# Editing a minibinder against a Mydovirus protein

A tryptophan at the very end of the chain marks the site studied here, on the DUF2829 domain-containing protein from Mydovirus. The site also includes hydrophobic side chains on strands, a methionine in a loop and several charged residues.

Target sequence, possibly one domain of the protein: MKNVNALLEKAEKLVWAEIEKKVTKILLNERNAARGFICCMGGYFWIDSNGDAIDDRAWMNPVFNIFDKYDDAFKLTGIGWRWDLVNGEVVKTTDW

Starting minibinder, 88 residues: QNDFKVNAKIVEKNLDAYRGYQAKGDSERALGLLRHALKHVRKIRKEPEVDSARLRRLAASFLEVAKSAPPEDRAVLEQIARELLEIA

This is the structural model for those sequences.
Amino acid sequence: MKNVNALLEKAEKLVWAEIEKKVTKILLNERNAARGFICCMGGYFWIDSNGDAIDDRAWMNPVFNIFDKYDDAFKLTGIGWRWDLVNGEVVKTTDW
Amino acid sequence: QNDFKVNAKIVEKNLDAYRGYQAKGDSERALGLLRHALKHVRKIRKEPEVDSARLRRLAASFLEVAKSAPPEDRAVLEQIARELLEIA
Repeated sequence: MKNVNALLEKAEKLVWAEIEKKVTKILLNERNAARGFICCMGGYFWIDSNGDAIDDRAWMNPVFNIFDKYDDAFKLTGIGWRWDLVNGEVVKTTDW
Repeated sequence: QNDFKVNAKIVEKNLDAYRGYQAKGDSERALGLLRHALKHVRKIRKEPEVDSARLRRLAASFLEVAKSAPPEDRAVLEQIARELLEIA
């Protein structure tokens, strides 16, 4: 008999791994001029190079599509994480 | 290292989400969003530079929503507005 909780935990880890992979790729692409991505209670959005919160660019959609698909199941926006581009490297912050 | 715009956007999104959850009758989640917004207002207080006009407009939005809010929610909405105006 399957352990449903273990399967859900594994699935959630895979979703987060995919989010982090896509966020990293998008931040490292200099053409996007993205400085960060925030996921917190109440929403998720990108930060541009001026520090402005933005949510209306097509290159954002691969990450937004994951949230659209999985947020109900895993409450992704409740976690309070952000990723920022710092000196050419992607830095994850979990307590902010 | 100024996070004013990020924190202000979170506060704005929390008010929008609050209204959505109240409309659905999810009072517990709605109140949780207000408490989360207050956390981020307090982060704005620590920022070296802010946009006072934006803070005043945001406070006005919270006060407008407070007019028709349940009493417990209204207290928190008004507290958020007061703290925004104190910073502005």

All structures and binding outcomes here come from computation, not measurement.

At the start, binder helix 1 lays V6, K9 and I10 around target F45, while binder D3, K5 and K13 form salt bridges. Helix 2 faces target M41 and the terminal tryptophan, W96. Each round edits the template, meaning the best binder so far. Target residues are labelled as such, and all others belong to the binder.

## Round 1

What do K5F and L33W do together?

Prediction: The pair underperforms the template in silico. On helix 1, F5 still touches target D52 but gives up lysine's salt bridge to it and the contact with target G51. On helix 2, W33 meets target M41 as leucine does. The lost charge pair is a plausible cause, though neither edit is tested alone.

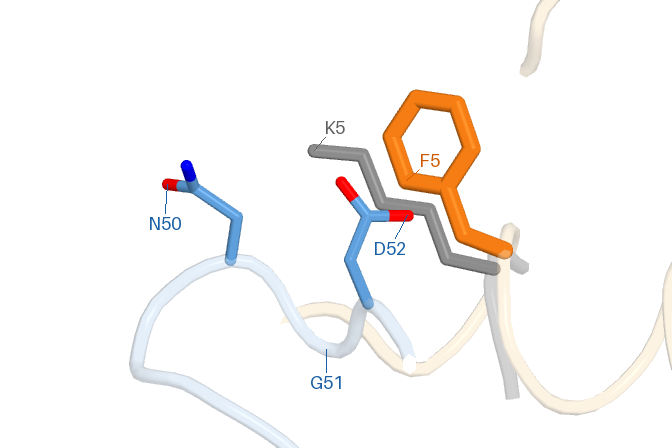
K5F beside target N50, G51 and D52, with the old side chain gray, the new one orange and target residues blue. Only one of the repeated predictions is pictured each time, with dashes for its possible hydrogen bonds; the discussion ignores those that don't recur across predictions.

## Round 2

How do two tyrosines, A17Y and H36Y, fare?

Prediction: This design is expected to be a weaker binder. A17 on helix 1 only grazes target G42, whereas Y17 presses against target G42 and G43. Y36 on helix 2 keeps histidine's contacts and adds a hydrogen bond to the backbone of target W96. However, N14 loses its hydrogen bond to the backbone of target M41, which may outweigh these gains.

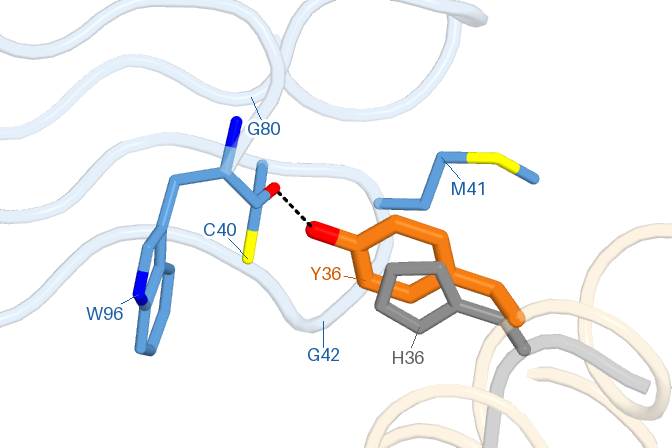
H36Y with target C40, M41, G42 and W96.

## Round 3

What follows from H40L on helix 2?

Prediction: The edit is computed to be unfavorable. Leucine rests against target W96 as histidine does, but N14's hydrogen bond and some helix 1 packing disappear. A branched side chain may fit the flat tryptophan less well than a ring.

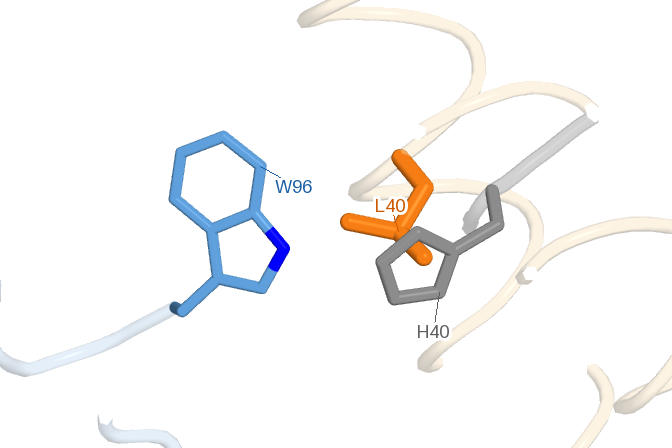
H40L next to target W96.

## Round 4

What follows from H40F?

Prediction: It outperforms the template in silico and is carried forward. F40 keeps the contact with target W96, and K43 now leans on that residue too, although V6 leaves target F45. Given the leucine result, the likely advantage is an aromatic ring that is also nonpolar.

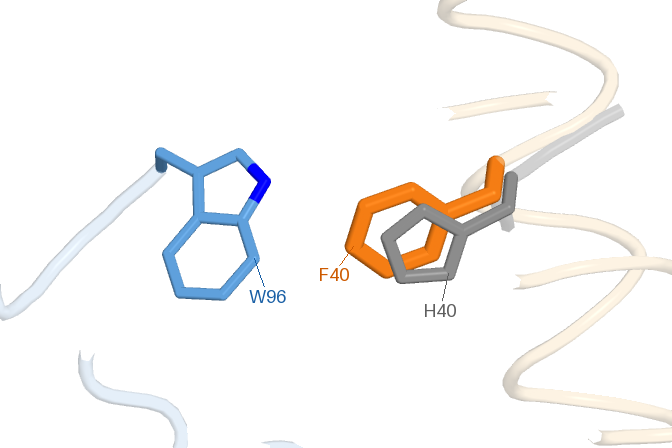
H40F next to target W96.

## Round 5

How does helix 2 respond to G32E and F40E?

Prediction: The design is far less likely to bind, by the model. Position 32 hardly reaches target M41 with either residue, while E40 loses most of phenylalanine's contact with target W96. Placing a charge where a nonpolar ring lay probably explains much of the loss, but the edits are not separated.

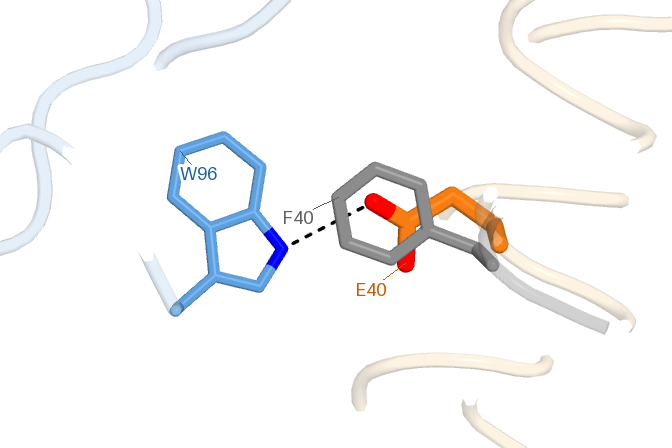
F40E next to target W96.

## Round 6

What comes of D3Q with H36Y?

Prediction: The result is about level by the score, so the template stays. On helix 1, Q3 replaces the salt bridge to target R82 with a hydrogen bond. Y36 lies against target C40 and M41, as histidine does. Both positions keep their partners, which may be why little changes.

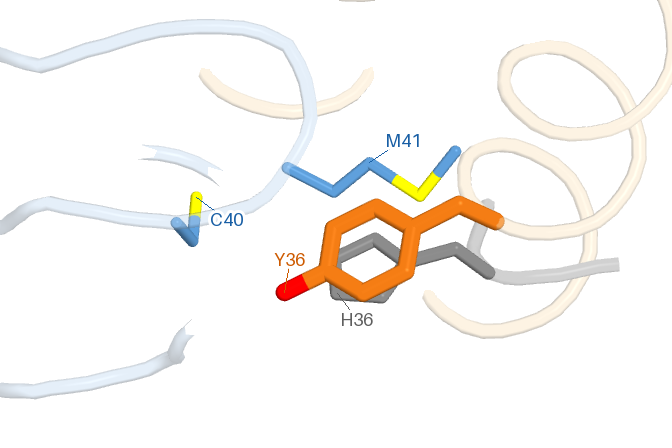
H36Y with target C40 and M41.

## Round 7

What happens when K5R swaps one positive residue for another?

Prediction: The variant is inferior by the score. Like K5 in this template, R5 forms a salt bridge with target D52 and a hydrogen bond to the backbone of target N50. It lacks lysine's close fit against target G51 and D52, suggesting that shape matters at this loop as well as charge.

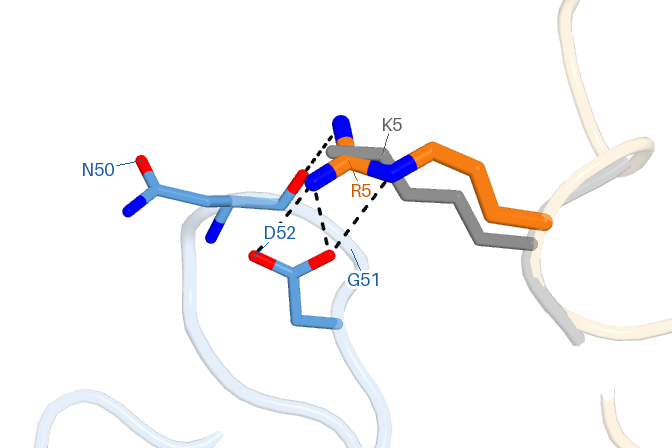
K5R beside target N50, G51 and D52.

## Round 8

What is the effect of D3R and F40N?

Prediction: A much weaker binder is expected. R3 loses aspartate's salt bridge to target R82, whose charge it now shares, and finds no lasting partner. The small, polar N40 only brushes target W96. Two interactions go at once, so their separate costs are unknown.

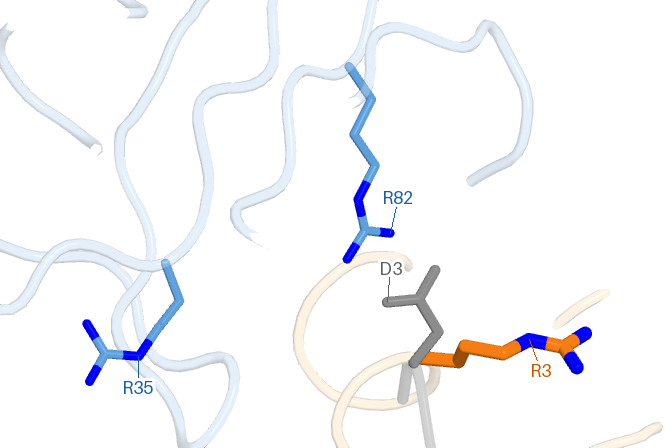
D3R with target R35 and R82.

## Round 9

How does helix 1 take N14W and A17I?

Prediction: The pair is computed to be highly unfavorable. In the template, N14 bonds to the backbone of target M41 and A17 sits at the edge of target G42. The edited binder cannot be placed reliably, so its contacts are unknown. Crowding of this target loop by two larger side chains is one possibility.

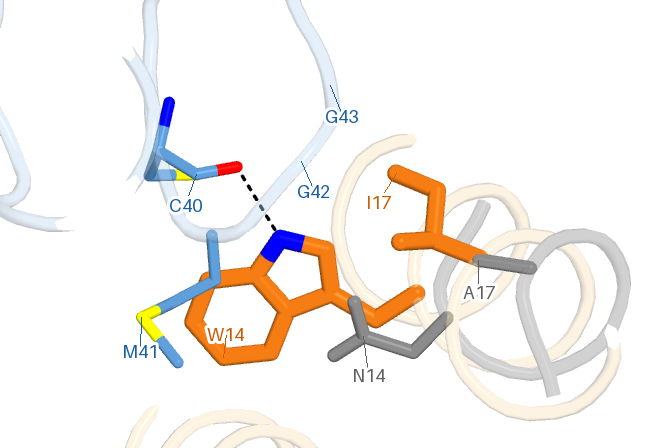
N14W and A17I with target C40, M41, G42 and G43.

## Round 10

What do V6I and K9W bring to helix 1?

Prediction: They underperform in silico. I6 retains valine's contacts with target I38 and I47 and reaches target R82. W9 retains lysine's contacts with target F45 and A53 and adds target D52. The contacts do not explain the decline: touching more of the target is no guarantee of improvement.

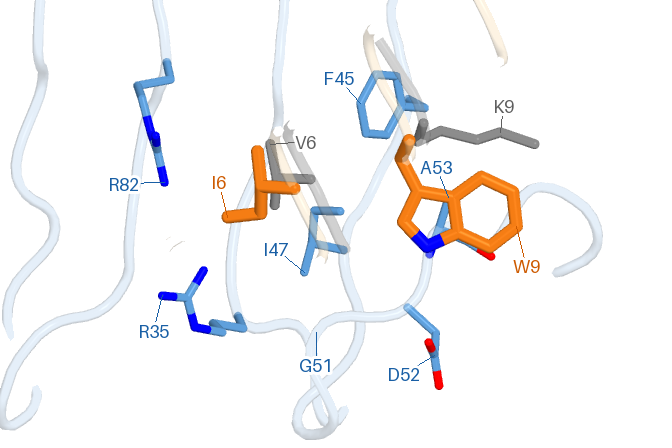
V6I and K9W with target F45, I47, D52, A53 and R82.

## Round 11

Where do N14F and F40H leave the design?

Prediction: By the model, binding becomes far less likely. F14 spreads over target C40, M41 and G42, but its side chain cannot make asparagine's hydrogen bond. H40 still meets target W96, yet reverses the favorable edit of round 4. Both changes may contribute.

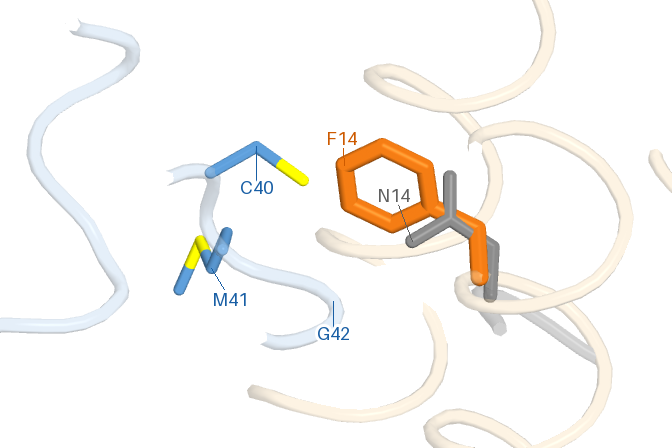
N14F with target C40, M41 and G42.

## Round 12

What does K39M do on helix 2?

Prediction: It performs about the same in silico and is not kept. K39 makes only glancing contact with target W96, and M39 has no consistent partner. This position appears peripheral.

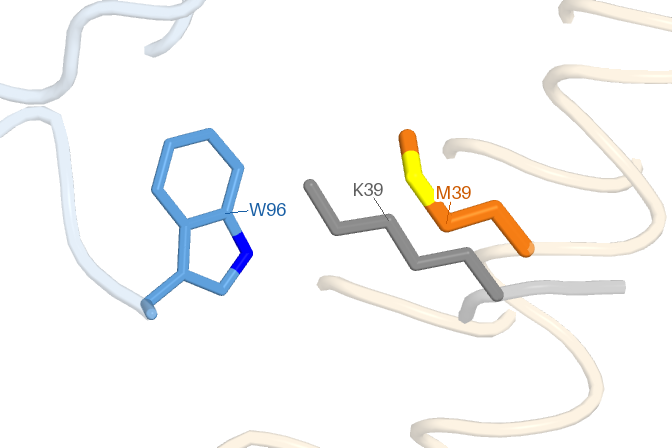
K39M near target W96.

## Round 13

How do I10V and E28A compare with the template?

Prediction: The design is expected to be a stronger binder, and both edits join F40 in the template. On helix 1, V10 is one carbon smaller than isoleucine yet still touches target C40, F45 and W96, while V6 regains target F45. Position 28 on helix 2 has no stable contact before or after. Valine may let the helix settle better, but neither edit can take the credit alone.

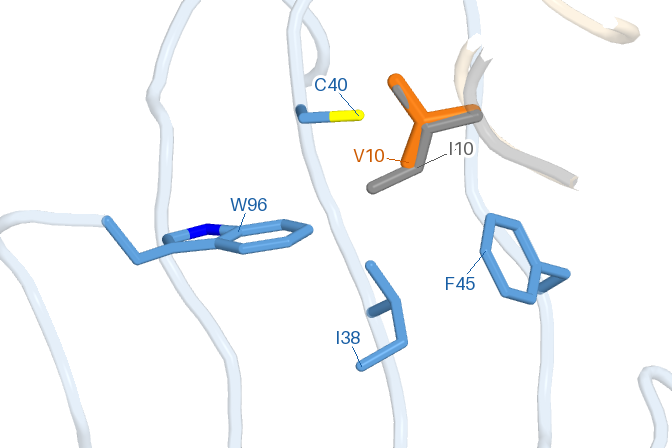
I10V among target I38, C40, F45 and W96.

## Round 14

What is the outcome of L33M?

Prediction: The edit is computed to be roughly neutral, and L33 stays. Methionine preserves the nonpolar contact with target M41 and extends to target G42, while K39 loses a hydrogen bond to the backbone of target W96. Either side chain seems adequate here.

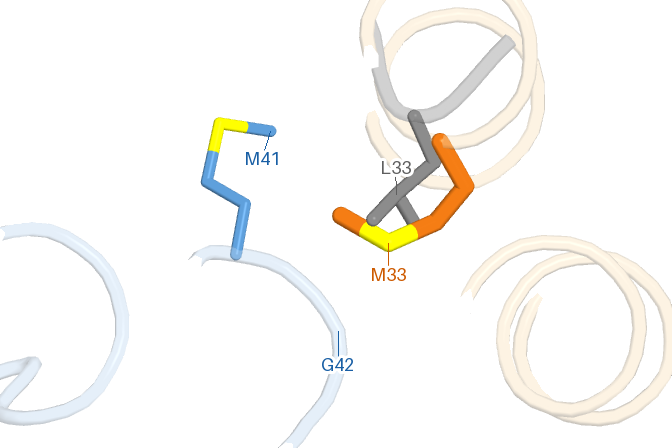
L33M with target M41 and G42.

## Round 15

What results from K5T and N7Y on helix 1?

Prediction: The pair is far inferior by the score. The short T5 bonds to the backbone of target G51 but forfeits lysine's packing, its salt bridge to target D52 and its bond to target N50. Y7 lies against target W96, which N7 scarcely reaches. Losing lysine is a likely cost, though tyrosine may add its own.

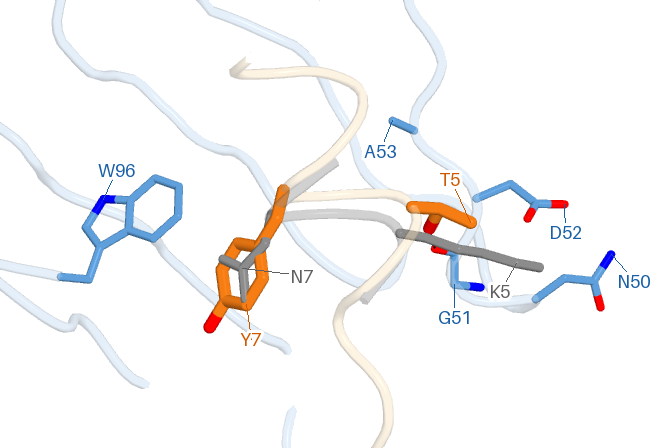
K5T and N7Y with target N50, G51, D52 and W96.

## Round 16

How does K13N on helix 1 fare?

Prediction: It is superior by the score and enters the template. K13 rests on target F45, whereas N13 only skims target G42 and F45. The contacts offer no clear reason for the gain.

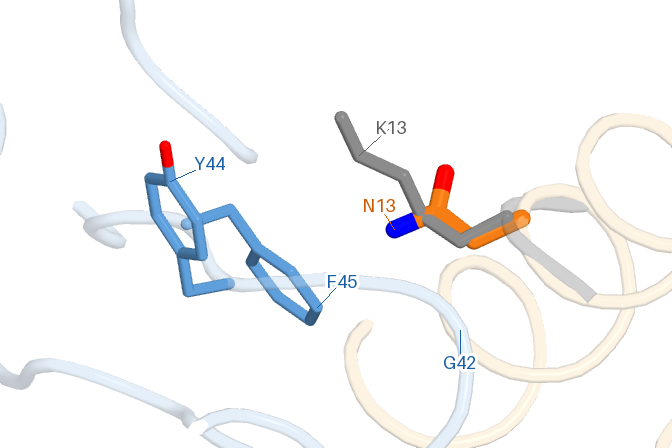
K13N with target G42, Y44 and F45.

## Round 17

What happens with K5E?

Prediction: Weaker binding is expected. E5 still touches target G51, but the hydrogen bond to target N50 is gone, and a negative charge now sits beside target D52. Repulsion probably replaces the attraction of the salt bridge.

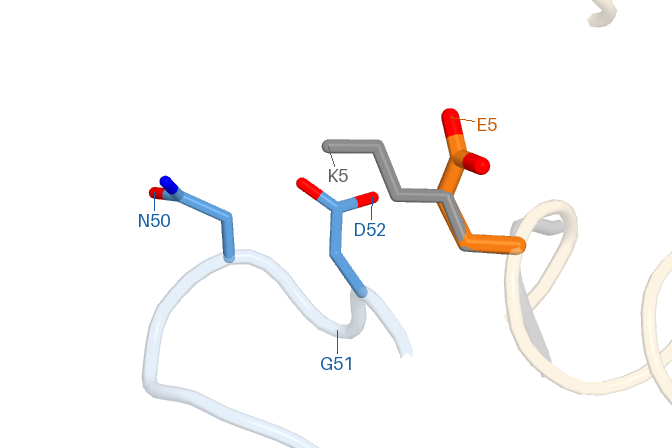
K5E beside target N50, G51 and D52.

## Round 18

What does A17I do on its own?

Prediction: The model finds this design less likely to bind. Isoleucine turns alanine's light touch on target G42 into full contact, and N13 gains packing and a hydrogen bond there. These additions do not account for the result, although every design with a larger residue at 17 underperforms, hinting at limited room.

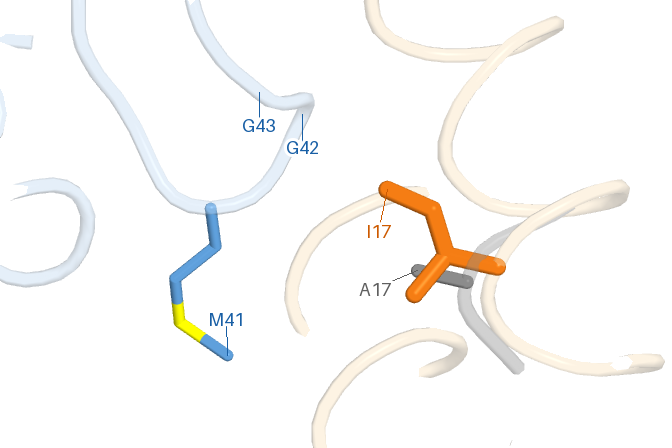
A17I with target M41, G42 and G43.

## Round 19

What is the effect of N13A?

Prediction: It is computed to be unfavorable. A13 keeps a faint contact with target G42 and loses asparagine's equally faint one with target F45. Since asparagine outperforms both lysine and alanine, its middling size or uncharged polar group may matter.

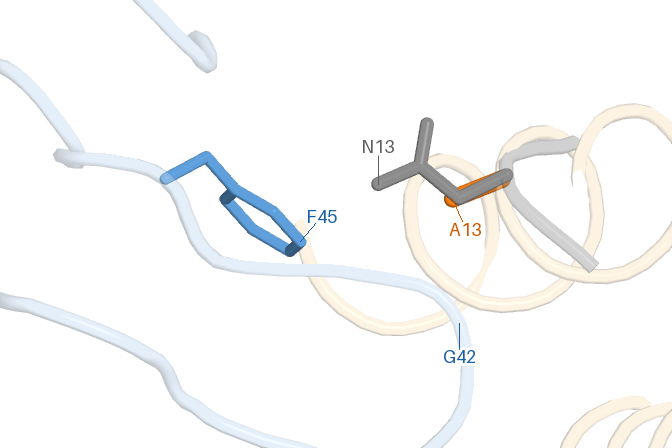
N13A with target G42 and F45.

## The final design

The best design is the template from round 16, carrying I10V, K13N, E28A and H40F. It far outperforms the starting binder in silico, and its interface is predicted with confidence.

Final sequence: QNDFKVNAKVVENNLDAYRGYQAKGDSARALGLLRHALKFVRKIRKEPEVDSARLRRLAASFLEVAKSAPPEDRAVLEQIARELLEIA

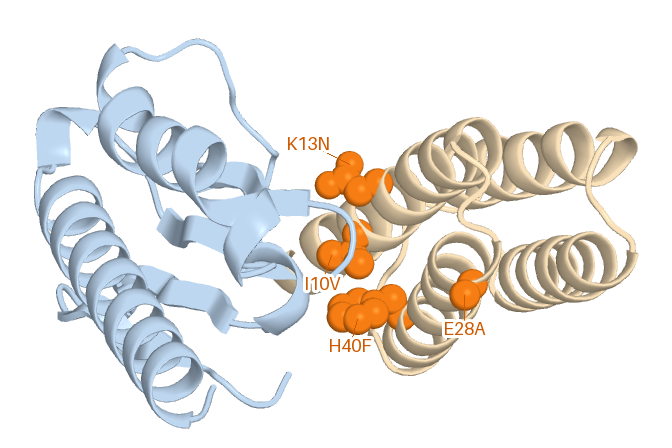
The final complex, with the target pale blue, the binder pale orange and side chains that differ from the start as orange spheres.

## What this target wants

The predictions favor a nonpolar aromatic ring at binder position 40, against target W96. Phenylalanine leads histidine, which leads leucine, and designs with glutamate or asparagine there do much worse, each alongside another edit.

Compact hydrophobic side chains cover the target's strands: V6 and V10 together meet target I38, C40, F45 and I47, with K9 also against target F45. On helix 2, L33 and H36 cover target M41. Methionine is tolerated at 33, as is tyrosine at 36 when paired with D3Q.

Around this core, the predictions favor specific polar partners: lysine at 5 for the target loop from N50 to D52, asparagine at 14 for the backbone of target M41, and aspartate, or perhaps glutamine, at 3 for target R82. Asparagine is preferred at 13 and alanine at 17, despite their light contacts.

The predictions argue against placing like charges beside target D52 or R82, replacing K5 even with arginine, and adding bulk at 14 or 17. At this site, larger side chains often add contacts without improving predicted binding.